The target was an NB-ARC domain-containing protein.

Target sequence: MVLFDTGESVLRDEEFALWVRSRRAAALLTQEELAALAAVSVRTIRNLEAGRVGRAHTRRLVVTALADLPPQPPPAPAPNAVPAQLLPDVPAFTGRDTELRTLDDHLAAATAICLLSGPAGVGKTALAVHWGHRVRDVFPDGQLYADLRGSLPGAGPSTTDILAAFLRALGVPGNDMPQAPDERAARYRTLLAGRRVLVVLDDIASADQIRPLLPGTPRCPVLATGRGRLADLVARHGAHRIGLGPLPPGDALRLLRILVGDRVASDSHGATALAERCGRLPLPLRAAAEAALTHPTLPLSAVDVGLVAADARGAGPQG

Starting minibinder sequence: MSEGLTPLERLRARLREYAEKEFRQYRKATEEYWKRTGQYNPEQFEEYFRQQRKRLDRLLDEL

A model of the two together, with the target as the first chain:
């Protein structure tokens, strides 16, 4: 009769066999996997689990491997993970009915790449995110989002790092992450080939920057934003450019009314003047609304918006 | 008559209970991981654990 010390109890041959099988089963390991962890043959594990004594050295290796093992396997990534990476929708999103309709038409036409272009503060990111939320039911396999920071040279993440983040969101664990950039891009396209995923690439600088991020299927459309015309994206990849200008005057006033309240109606000339001083750009309008709320007794024509209106002078004429 | 469980049968029962407890913790930890990493979908989670349950049952039938 041989006794085995597991650190928990002293067991007879049959009891030890059950202990090994139970610890292996709890960890969801095959006999082959346990053999590899313990650095023994599979035949050794099979013999021990059949109740055979084996060598004392071999038993100690198996006990040590099981004692060092977490009691259950580590959490695994979801098979077919469904990423939800869109930023939160902007509160009180206003206007852009024509641009939203154009995006809807391109979705229906299976356009592979749409580019929102326009100056700083025009609301490209807000439109992309808002539209992405509106159509999330068309994309049951989720949304990917990356901020490329193309307006800040040298500040953005590398395309290789963005691919790693996308692969993780699609369920590739860190220990299975391809290291070579072209392997990451190939794996990314492979994972997307059978899915319906919206890919949002925000603030891009060039077509070359995003080429490895293109899914290769119109079932996974790309919605990109950028300040530039990106003619090579249009010419070489068939992107459809949607230019954003200032909000129409009515929409600019509607945004102010939502943000500031009835004061816009009671001071309509001041609100119109304020909207025009903001260049009818959503970001300046939101900043002006904040300033108006901070100074509730000022006429809206007196609200200070110099920060953005001064910078907008260099942007050229409104469309 | 020895109609109660033998010591070996009691040990087998305890080891099955241990494996079931650890499986419940694995399910809980995996659900938390999927939620934390933005991967959680209830239908996919239930299908994944249906398959993991089948795997555990097969491994336990070897006891």
């Amino acid at each position: 009769m041989v006794l085995f010390d597991t650190g928990e109890s002293v067991l007879r041959d049959e009891e030890f066999a059950l202990w090994v099988r139970s610890r292996r089963a709890a960890a969801l390991l095959t006999q082959e996997e346990l053999a590899a962890l313990a650095a023994v043959s599979v035949r050794t594990i099979r013999n021990l689990e059949a109740g055979r004594v084996g060598r004392a050295h071999t038993r100690r290796l198996v006990v040590t491997a099981l004692a060092d093992l977490p009691p259950q396997p580590p959490p695994a990534p979801a098979p077919n993970a469904v990423p939800a990476q869109l930023l939160p929708d902007v509160p009180a999103f206003t206007g852009r009915d024509t641009e939203l309709r154009t995006l809807d038409d391109h979705l229906a036409a299976a356009t592979a790449i749409c580019l929102l272009s326009g100056p700083a503060g025009v609301g490209k990111t807000a439109l992309a995110v808002h539209w992405g939320h509106r159509v999330r039911d068309v994309f049951p396999d989720g949304q990917l989002y990356a901020d490329l920071r193309g307006s800040l040279p040298g500040a953005g993440p590398s395309t290789t790092d963005i691919l790693a983040a996308f692969l993780r969101a699609l369920g590739v664990p860190g220990n299975d992450m391809p290291q070579a950039p072209d392997e990451r891009a190939a794996r990314y396209r492979t994972l997307l080939a059978g899915r319906r995923v919206l890919v949002v690439l925000d603030d891009i600088a060039s077509a070359d920057q995003i080429r490895p991020l293109l899914p290769g299927t119109p079932r996974c459309p790309v919605l990109a934003t950028g300040r530039g015309r990106l003619a090579d994206l249009v010419a070489r990849h068939g992107a459809h450019r949607i230019g954003l200008g200032p909000l129409p005057p009515g929409d600019a006033l509607r945004l102010l009314r939502i943000l500031v309240g009835d004061r816009v109606a009671s001071d309509s000339h001041g609100a119109t003047a304020l909207a025009e001083r903001c260049g009818r750009l959503p970001l300046p309008l939101r900043a002006a609304a904040e300033a108006a709320l901070t100074h509730p007794t000022l006429p809206l024509s007196a609200v200070d918006v110099g920060l953005v209106a001064a910078d907008a002078r260099g942007a050229g004429p409104q469309g | 008559m020895s109609e109660g469980l033998t010591p070996l049968e009691r040990l087998r029962a305890r080891l099955r209970e241990y494996a079931e407890k650890e499986f419940r913790q694995y399910r809980k930890a995996t659900e938390e991981y999927w939620k934390r990493t933005g991967q959680y979908n209830p239908e996919q989670f239930e299908e994944y654990f249906r398959q993991q349950r089948k795997r555990l049952d097969r491994l336990l039938d070897e006891l």

All structures and outcomes described here came from computation, and none was measured experimentally.

The first trial, L60P, gave a much poorer predicted binder than the starting design, which remained the reference. Leu60, in the binder's second helix, had only grazed target Ala25, yet the variant could not be placed reliably on the target. Proline lacks a backbone amide hydrogen, so it probably distorted the helix that positioned the neighboring interface residues.

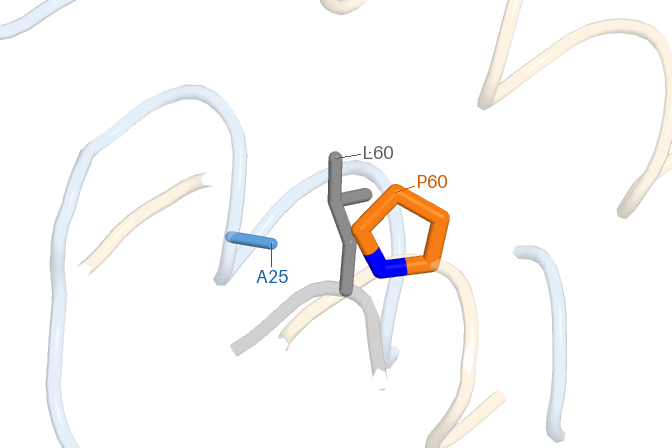
L60P is laid onto the earlier pose beside target Ala25, with the old side chain gray, the new one orange and the target blue. These views use one predicted model apiece and draw its polar contacts as dashes; a bond that most other predictions lack is treated as absent in the text.

Q25E and Q39Y together also made a much poorer predicted binder. Binder Gln25 had brushed target Gln72, while Gln39, in the loop between the helices, had hydrogen-bonded to the backbone of target Ala78 and rested against Ala78 and Ala81. With no dependable model of the new complex, neither edit could be singled out.

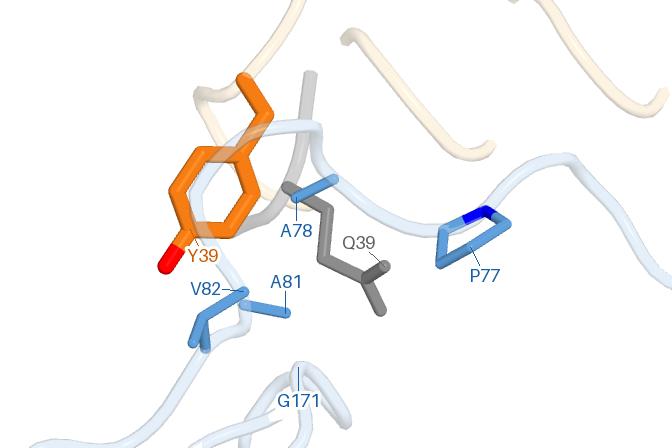
Q39Y is shown with target Pro77, Ala78 and Ala81.

Pairing A29K with L59G produced a poorer predicted binder. Binder Ala29 had made only glancing contact with target Pro75, but Leu59 had lain against target Ala25 and Leu28. The variant's placement was uncertain. Glycine seemed the likelier cause, since it removes a hydrophobic side chain and tends to loosen a helix.

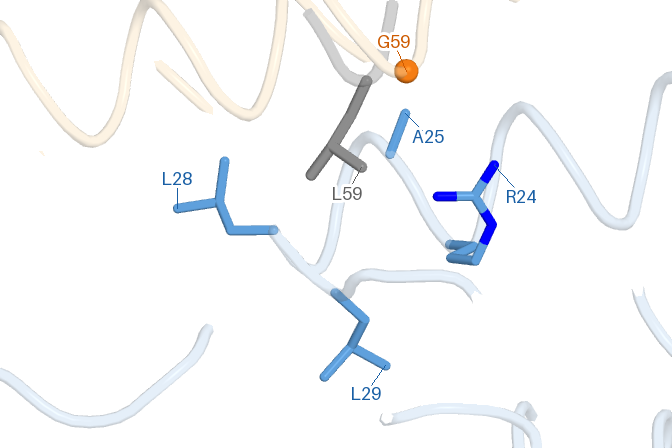
L59G is shown with target Arg24, Ala25, Leu28 and Leu29.

With Y26L alone, the design became a far poorer predicted binder. Tyr26, on the binder's first helix, had bridged target Leu28 and the proline-rich loop at Gln72 and Pro73. No convincing complex emerged with leucine, which is hydrophobic but presumably lacked the reach and flat face needed to cover both surfaces.

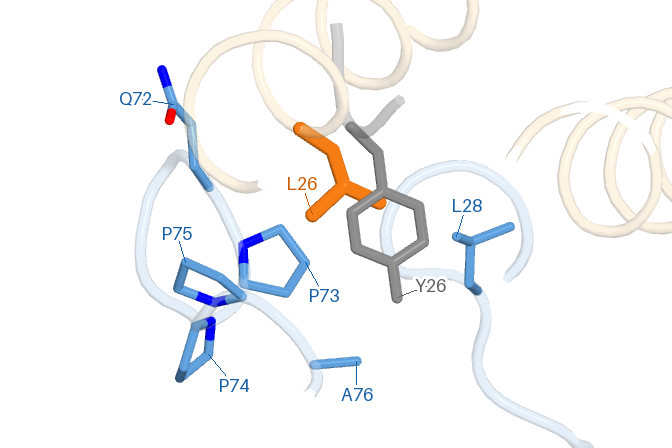
Y26L is shown with target Leu28 and the loop from Gln72 to Ala76.

The next trial combined E22I and Q25E and yielded a better predicted binder. Binder Glu22 had sat against target Ala26 and Pro71, whereas Ile22 met Ala26, Leu69 and Pro70, a nonpolar patch that should suit a hydrocarbon better than a carboxylate. Binder position 25 exchanged a faint contact with target Gln72 for one with Pro70. The whole binder shifted: its Tyr26 moved from target Gln72 and Pro73 to Pro71 and Pro74, its Tyr33 reached Pro73, and its Tyr18 left Ala26. Both edits were kept in the new reference, although this trial could not divide the credit.

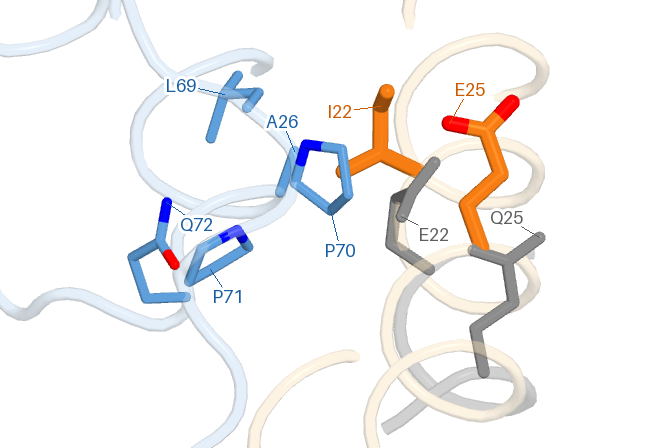
E22I and Q25E are shown with target Ala26 and Leu69 through Gln72.

I22M with R55Q was a much poorer predicted binder than this reference. The edits replaced the branched isoleucine at the nonpolar patch and removed the charge of binder Arg55, which had formed a salt bridge with target Glu33 besides contacting Leu28 and hydrogen-bonding to its backbone. Either loss could have mattered, and the modelled complex was too uncertain to distinguish them.

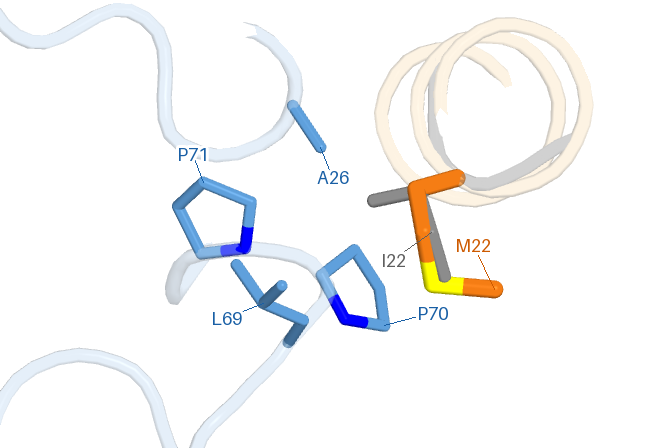
I22M is laid onto the earlier pose near target Ala26, Leu69 and Pro70.

The single edit E25S gave a much poorer predicted binder. Binder Glu25 had only skimmed target Pro70, so the contacts did not explain why the variant had no reliable placement. Serine's weaker preference for helices may have contributed.

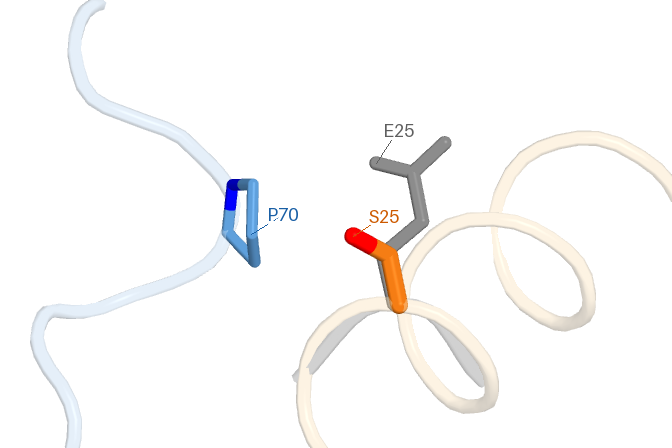
E25S is laid onto the earlier pose beside target Pro70.

L8M and L56N likewise resulted in a far poorer predicted binder. Binder Leu8 had leaned on target Leu18, and binder Leu56 on target Ala25 and Leu28. The new contacts could not be established. Methionine is a fairly conservative replacement, so suspicion fell more on asparagine, a polar residue and weak helix former put at a hydrophobic site.

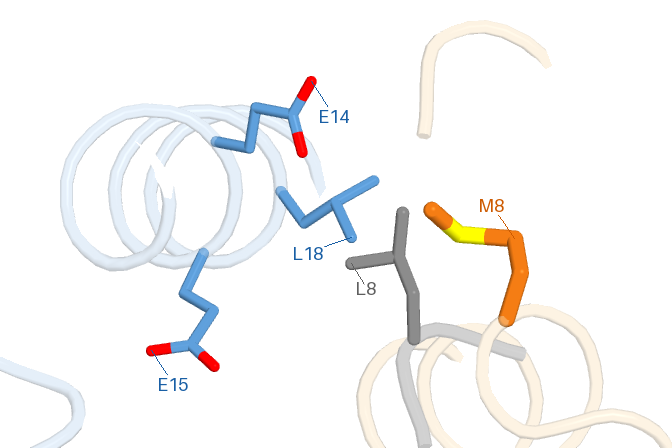
L8M is laid onto the earlier pose near target Glu14, Glu15 and Leu18.

Combining Y33M with L59V made a much poorer predicted binder. The ring of binder Tyr33 had covered target Pro73 and Pro74, and binder Leu59 had fitted among target Ala25, Leu28 and Leu29. There was no trustworthy structure to inspect, but both edits were plausible liabilities: methionine has no ring to stack on proline, and valine is shorter than leucine and less comfortable in a helix.

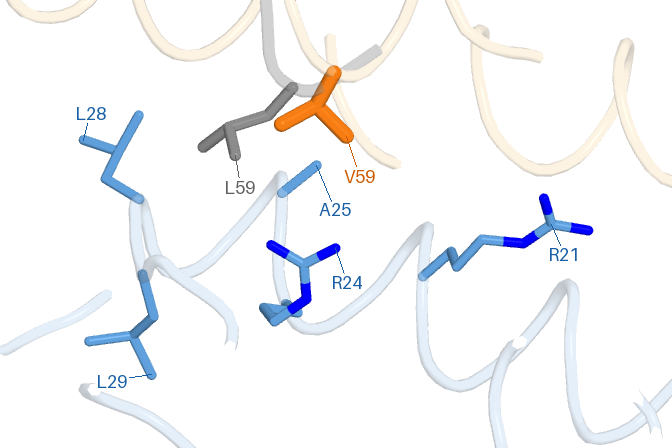
L59V is laid onto the earlier pose among target Ala25, Leu28 and Leu29.

R55K, on its own, gave a better predicted binder and became part of the reference. Binder Lys55 preserved what arginine had provided: the salt bridge to target Glu33, the contact with Leu28 and the hydrogen bond to its backbone. A positive charge on a long aliphatic stem appeared to suit the site, though the unchanged contacts left lysine's advantage unexplained.

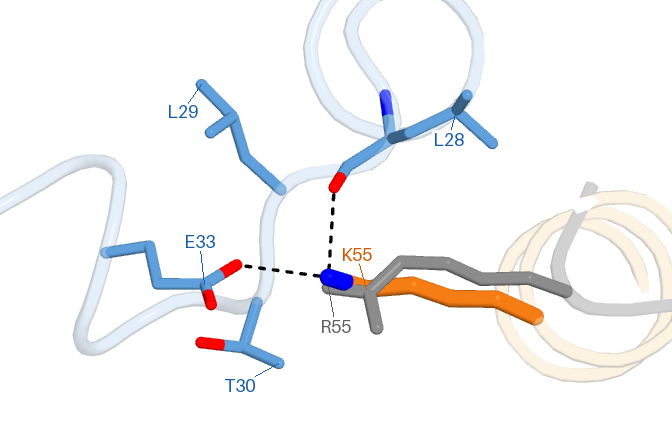
R55K is shown with target Leu28, Leu29, Thr30 and Glu33.

The T37A and Q39Y variant was a much poorer predicted binder. Binder Thr37 had no consistent partner on the target, while binder Gln39 by now lay against target Ala76 and hydrogen-bonded to its backbone. The variant found no well-defined position. Two changes near the end of the first helix might have disturbed the turn, but their separate effects were unresolved.

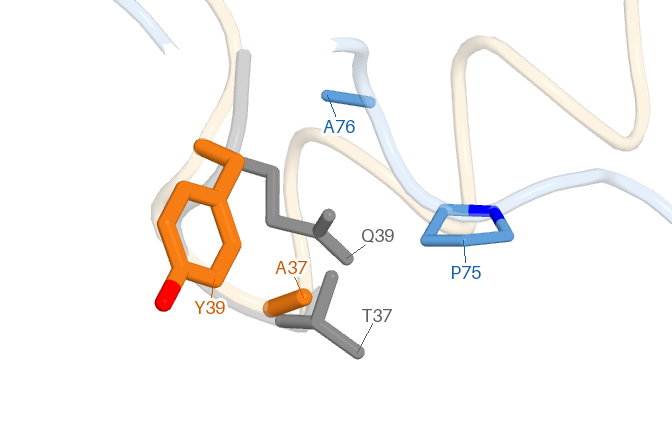
T37A and Q39Y are laid onto the earlier pose near target Pro75 and Ala76.

L11M together with Y18N led to a poorer predicted binder. Binder Met11 kept the leucine's contact with target Glu15 and added the target's Leu11 and Leu18. Binder Leu8 and Arg12 also picked up target Glu15 and Leu18, respectively. However, binder Asn18 lost the tyrosine's contact with target Arg23, and the backbone hydrogen bond from binder Leu15 to target Ser22 disappeared. The extra packing apparently did not compensate.

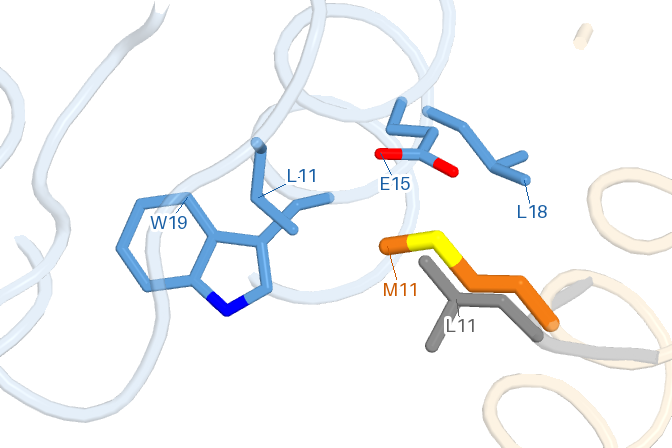
L11M is shown with target Leu11, Glu15, Leu18 and Trp19, with the old binder laid onto the new pose.

With Y18E and L59I, the result was a far poorer predicted binder. Binder Glu18 formed a salt bridge with target Arg23, where tyrosine had simply packed, but Ile59 abandoned target Ala25, Leu28 and Leu29 for Arg21 and Ser22. In the shifted complex, binder Ile22 and Phe23 gained contacts, while binder Leu8 and Leu15 came away from target Leu18 and the hydrogen bond to Ser22 was lost again. Isoleucine's branching near the backbone may have fitted the leucine site badly.

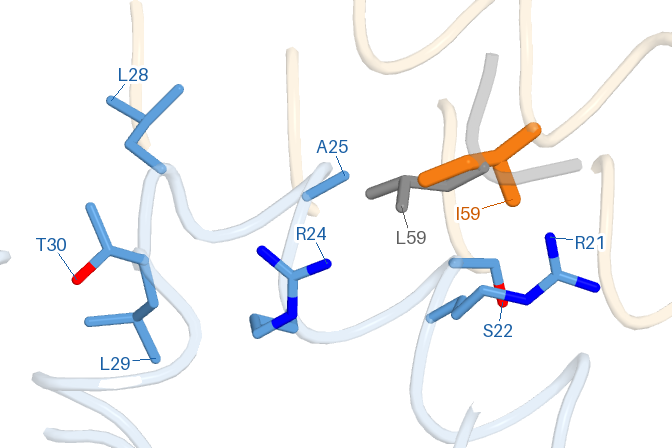
L59I is shown with target Arg21, Ser22, Ala25, Leu28 and Leu29.

Two charge reversals, E25K and E62K, produced a much poorer predicted binder. Binder Lys25 still just brushed target Pro70. Binder Lys62 retained the backbone hydrogen bond to target Arg21 but lost the salt bridge to Arg24, and binder Leu63 slipped off Arg21. A positive charge beside these arginines was probably unfavorable, although E25K could also have contributed.

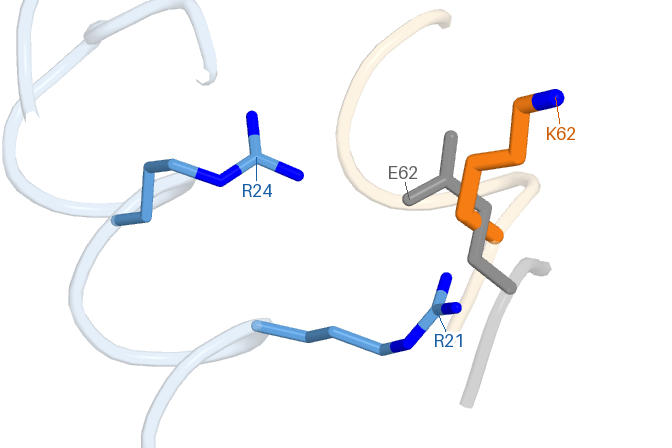
E62K is shown with target Arg21 and Arg24.

Y18E paired with A29K gave a better predicted binder, and both edits were carried forward. Binder Glu18 gave up the tyrosine's contact with target Arg23 and this time had no stable partner. Binder Lys29 lightly touched target Pro70 as well as Pro73, which alanine had already grazed. Elsewhere, binder Tyr26 gained target Pro70, while binder Ala19 and Leu59 lost target Ala26 and Leu29, respectively. These changes offered no clear explanation, but the result suggested that the edits at Leu59 had been the problem when A29K and Y18E appeared earlier.

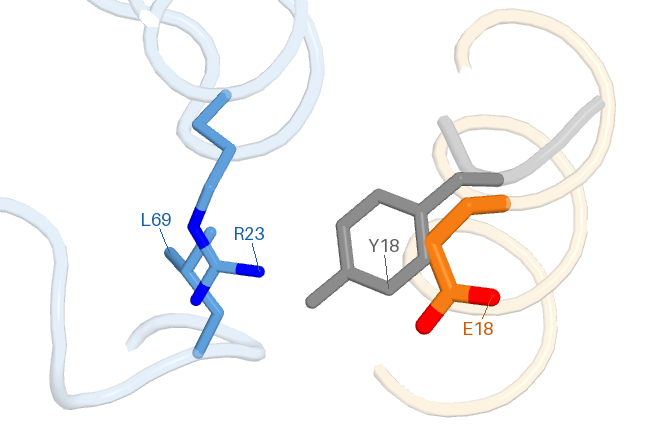
Y18E is shown with target Arg23 and Leu69.

K28R with Q39Y was a comparable predicted binder, and the reference was retained. Neither lysine nor arginine at binder position 28 engaged the target consistently. Binder Tyr39 traded glutamine's hydrogen bond and packing at target Ala76 for contact with Pro79, perhaps a roughly even exchange. Tyrosine thus seemed tolerable here, and its earlier poor showings may have depended on the accompanying sequence.

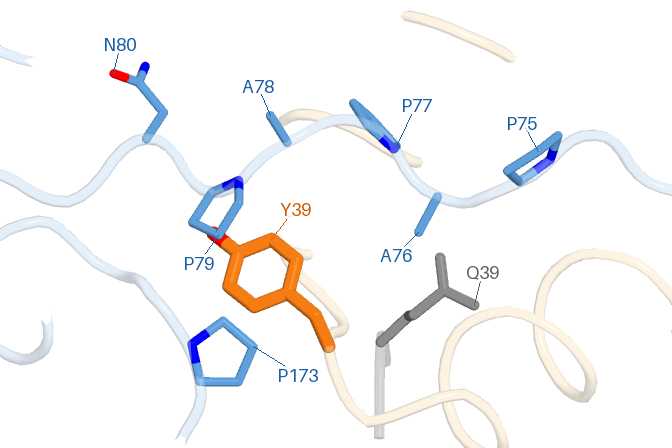
Q39Y is shown with the target loop from Pro75 to Asn80.

The reversion I22E made a much poorer predicted binder. Binder Glu22 formed a salt bridge with target Arg23 in place of isoleucine's contacts with Ala26, Leu69 and Pro70. Although binder Ala19 regained target Ala26, binder Tyr26 lost Pro70, and binder Trp34 lost both its hydrogen bond to the Pro74 backbone and its contact with Ala76. This isolated edit suggested that Ile22 helped hold the target loop against the first helix.

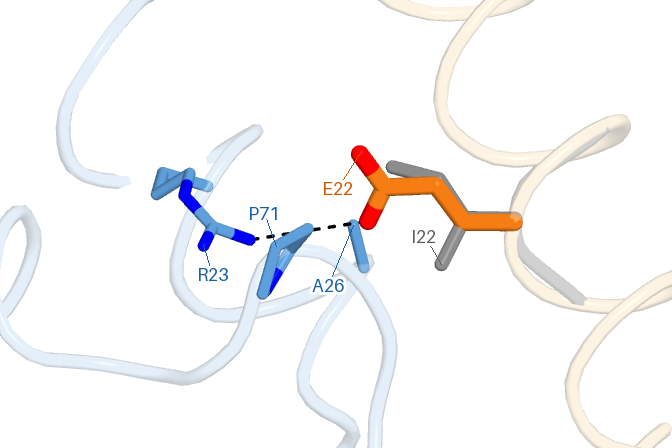
I22E is shown with target Arg23, Ala26 and Pro71, with the old binder laid onto the new pose.

The best design carried Y18E, E22I, Q25E, A29K and R55K, and was a far better predicted binder than the start, with a confidently modelled interface.

Final sequence: MSEGLTPLERLRARLREEAEKIFREYRKKTEEYWKRTGQYNPEQFEEYFRQQRKKLDRLLDEL

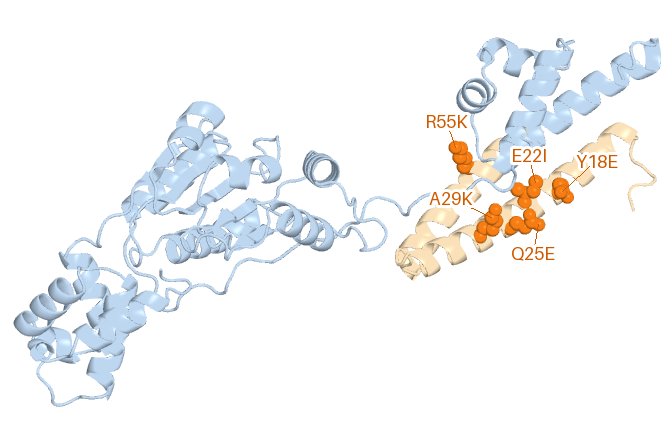
The final complex is shown with the target pale blue, the binder pale orange and the side chains that differ from the start as orange spheres.

Overall, the predictions favored a binder that covered both the target's helical surface and its proline-rich loop. On the binder's first helix, that meant isoleucine at 22 for the nonpolar patch, glutamate at 25, and aromatic rings at 26, 33 and 34 along the prolines, with Leu8 and Leu15 against target Leu18; Leu15 and Trp34 were never varied. On the second helix, it meant leucines at 56 and 59 against target Ala25 and Leu28, lysine at 55 facing Glu33, and glutamate at 62 facing Arg24. Single edits argued against proline at binder position 60, leucine at 26, serine at 25 and glutamate at 22. Paired edits argued, less directly, against replacing the leucines at 56 and 59 or removing the complementary charges. New salt bridges to target Arg23 did not make up for lost hydrophobic packing in either design predicted to form one.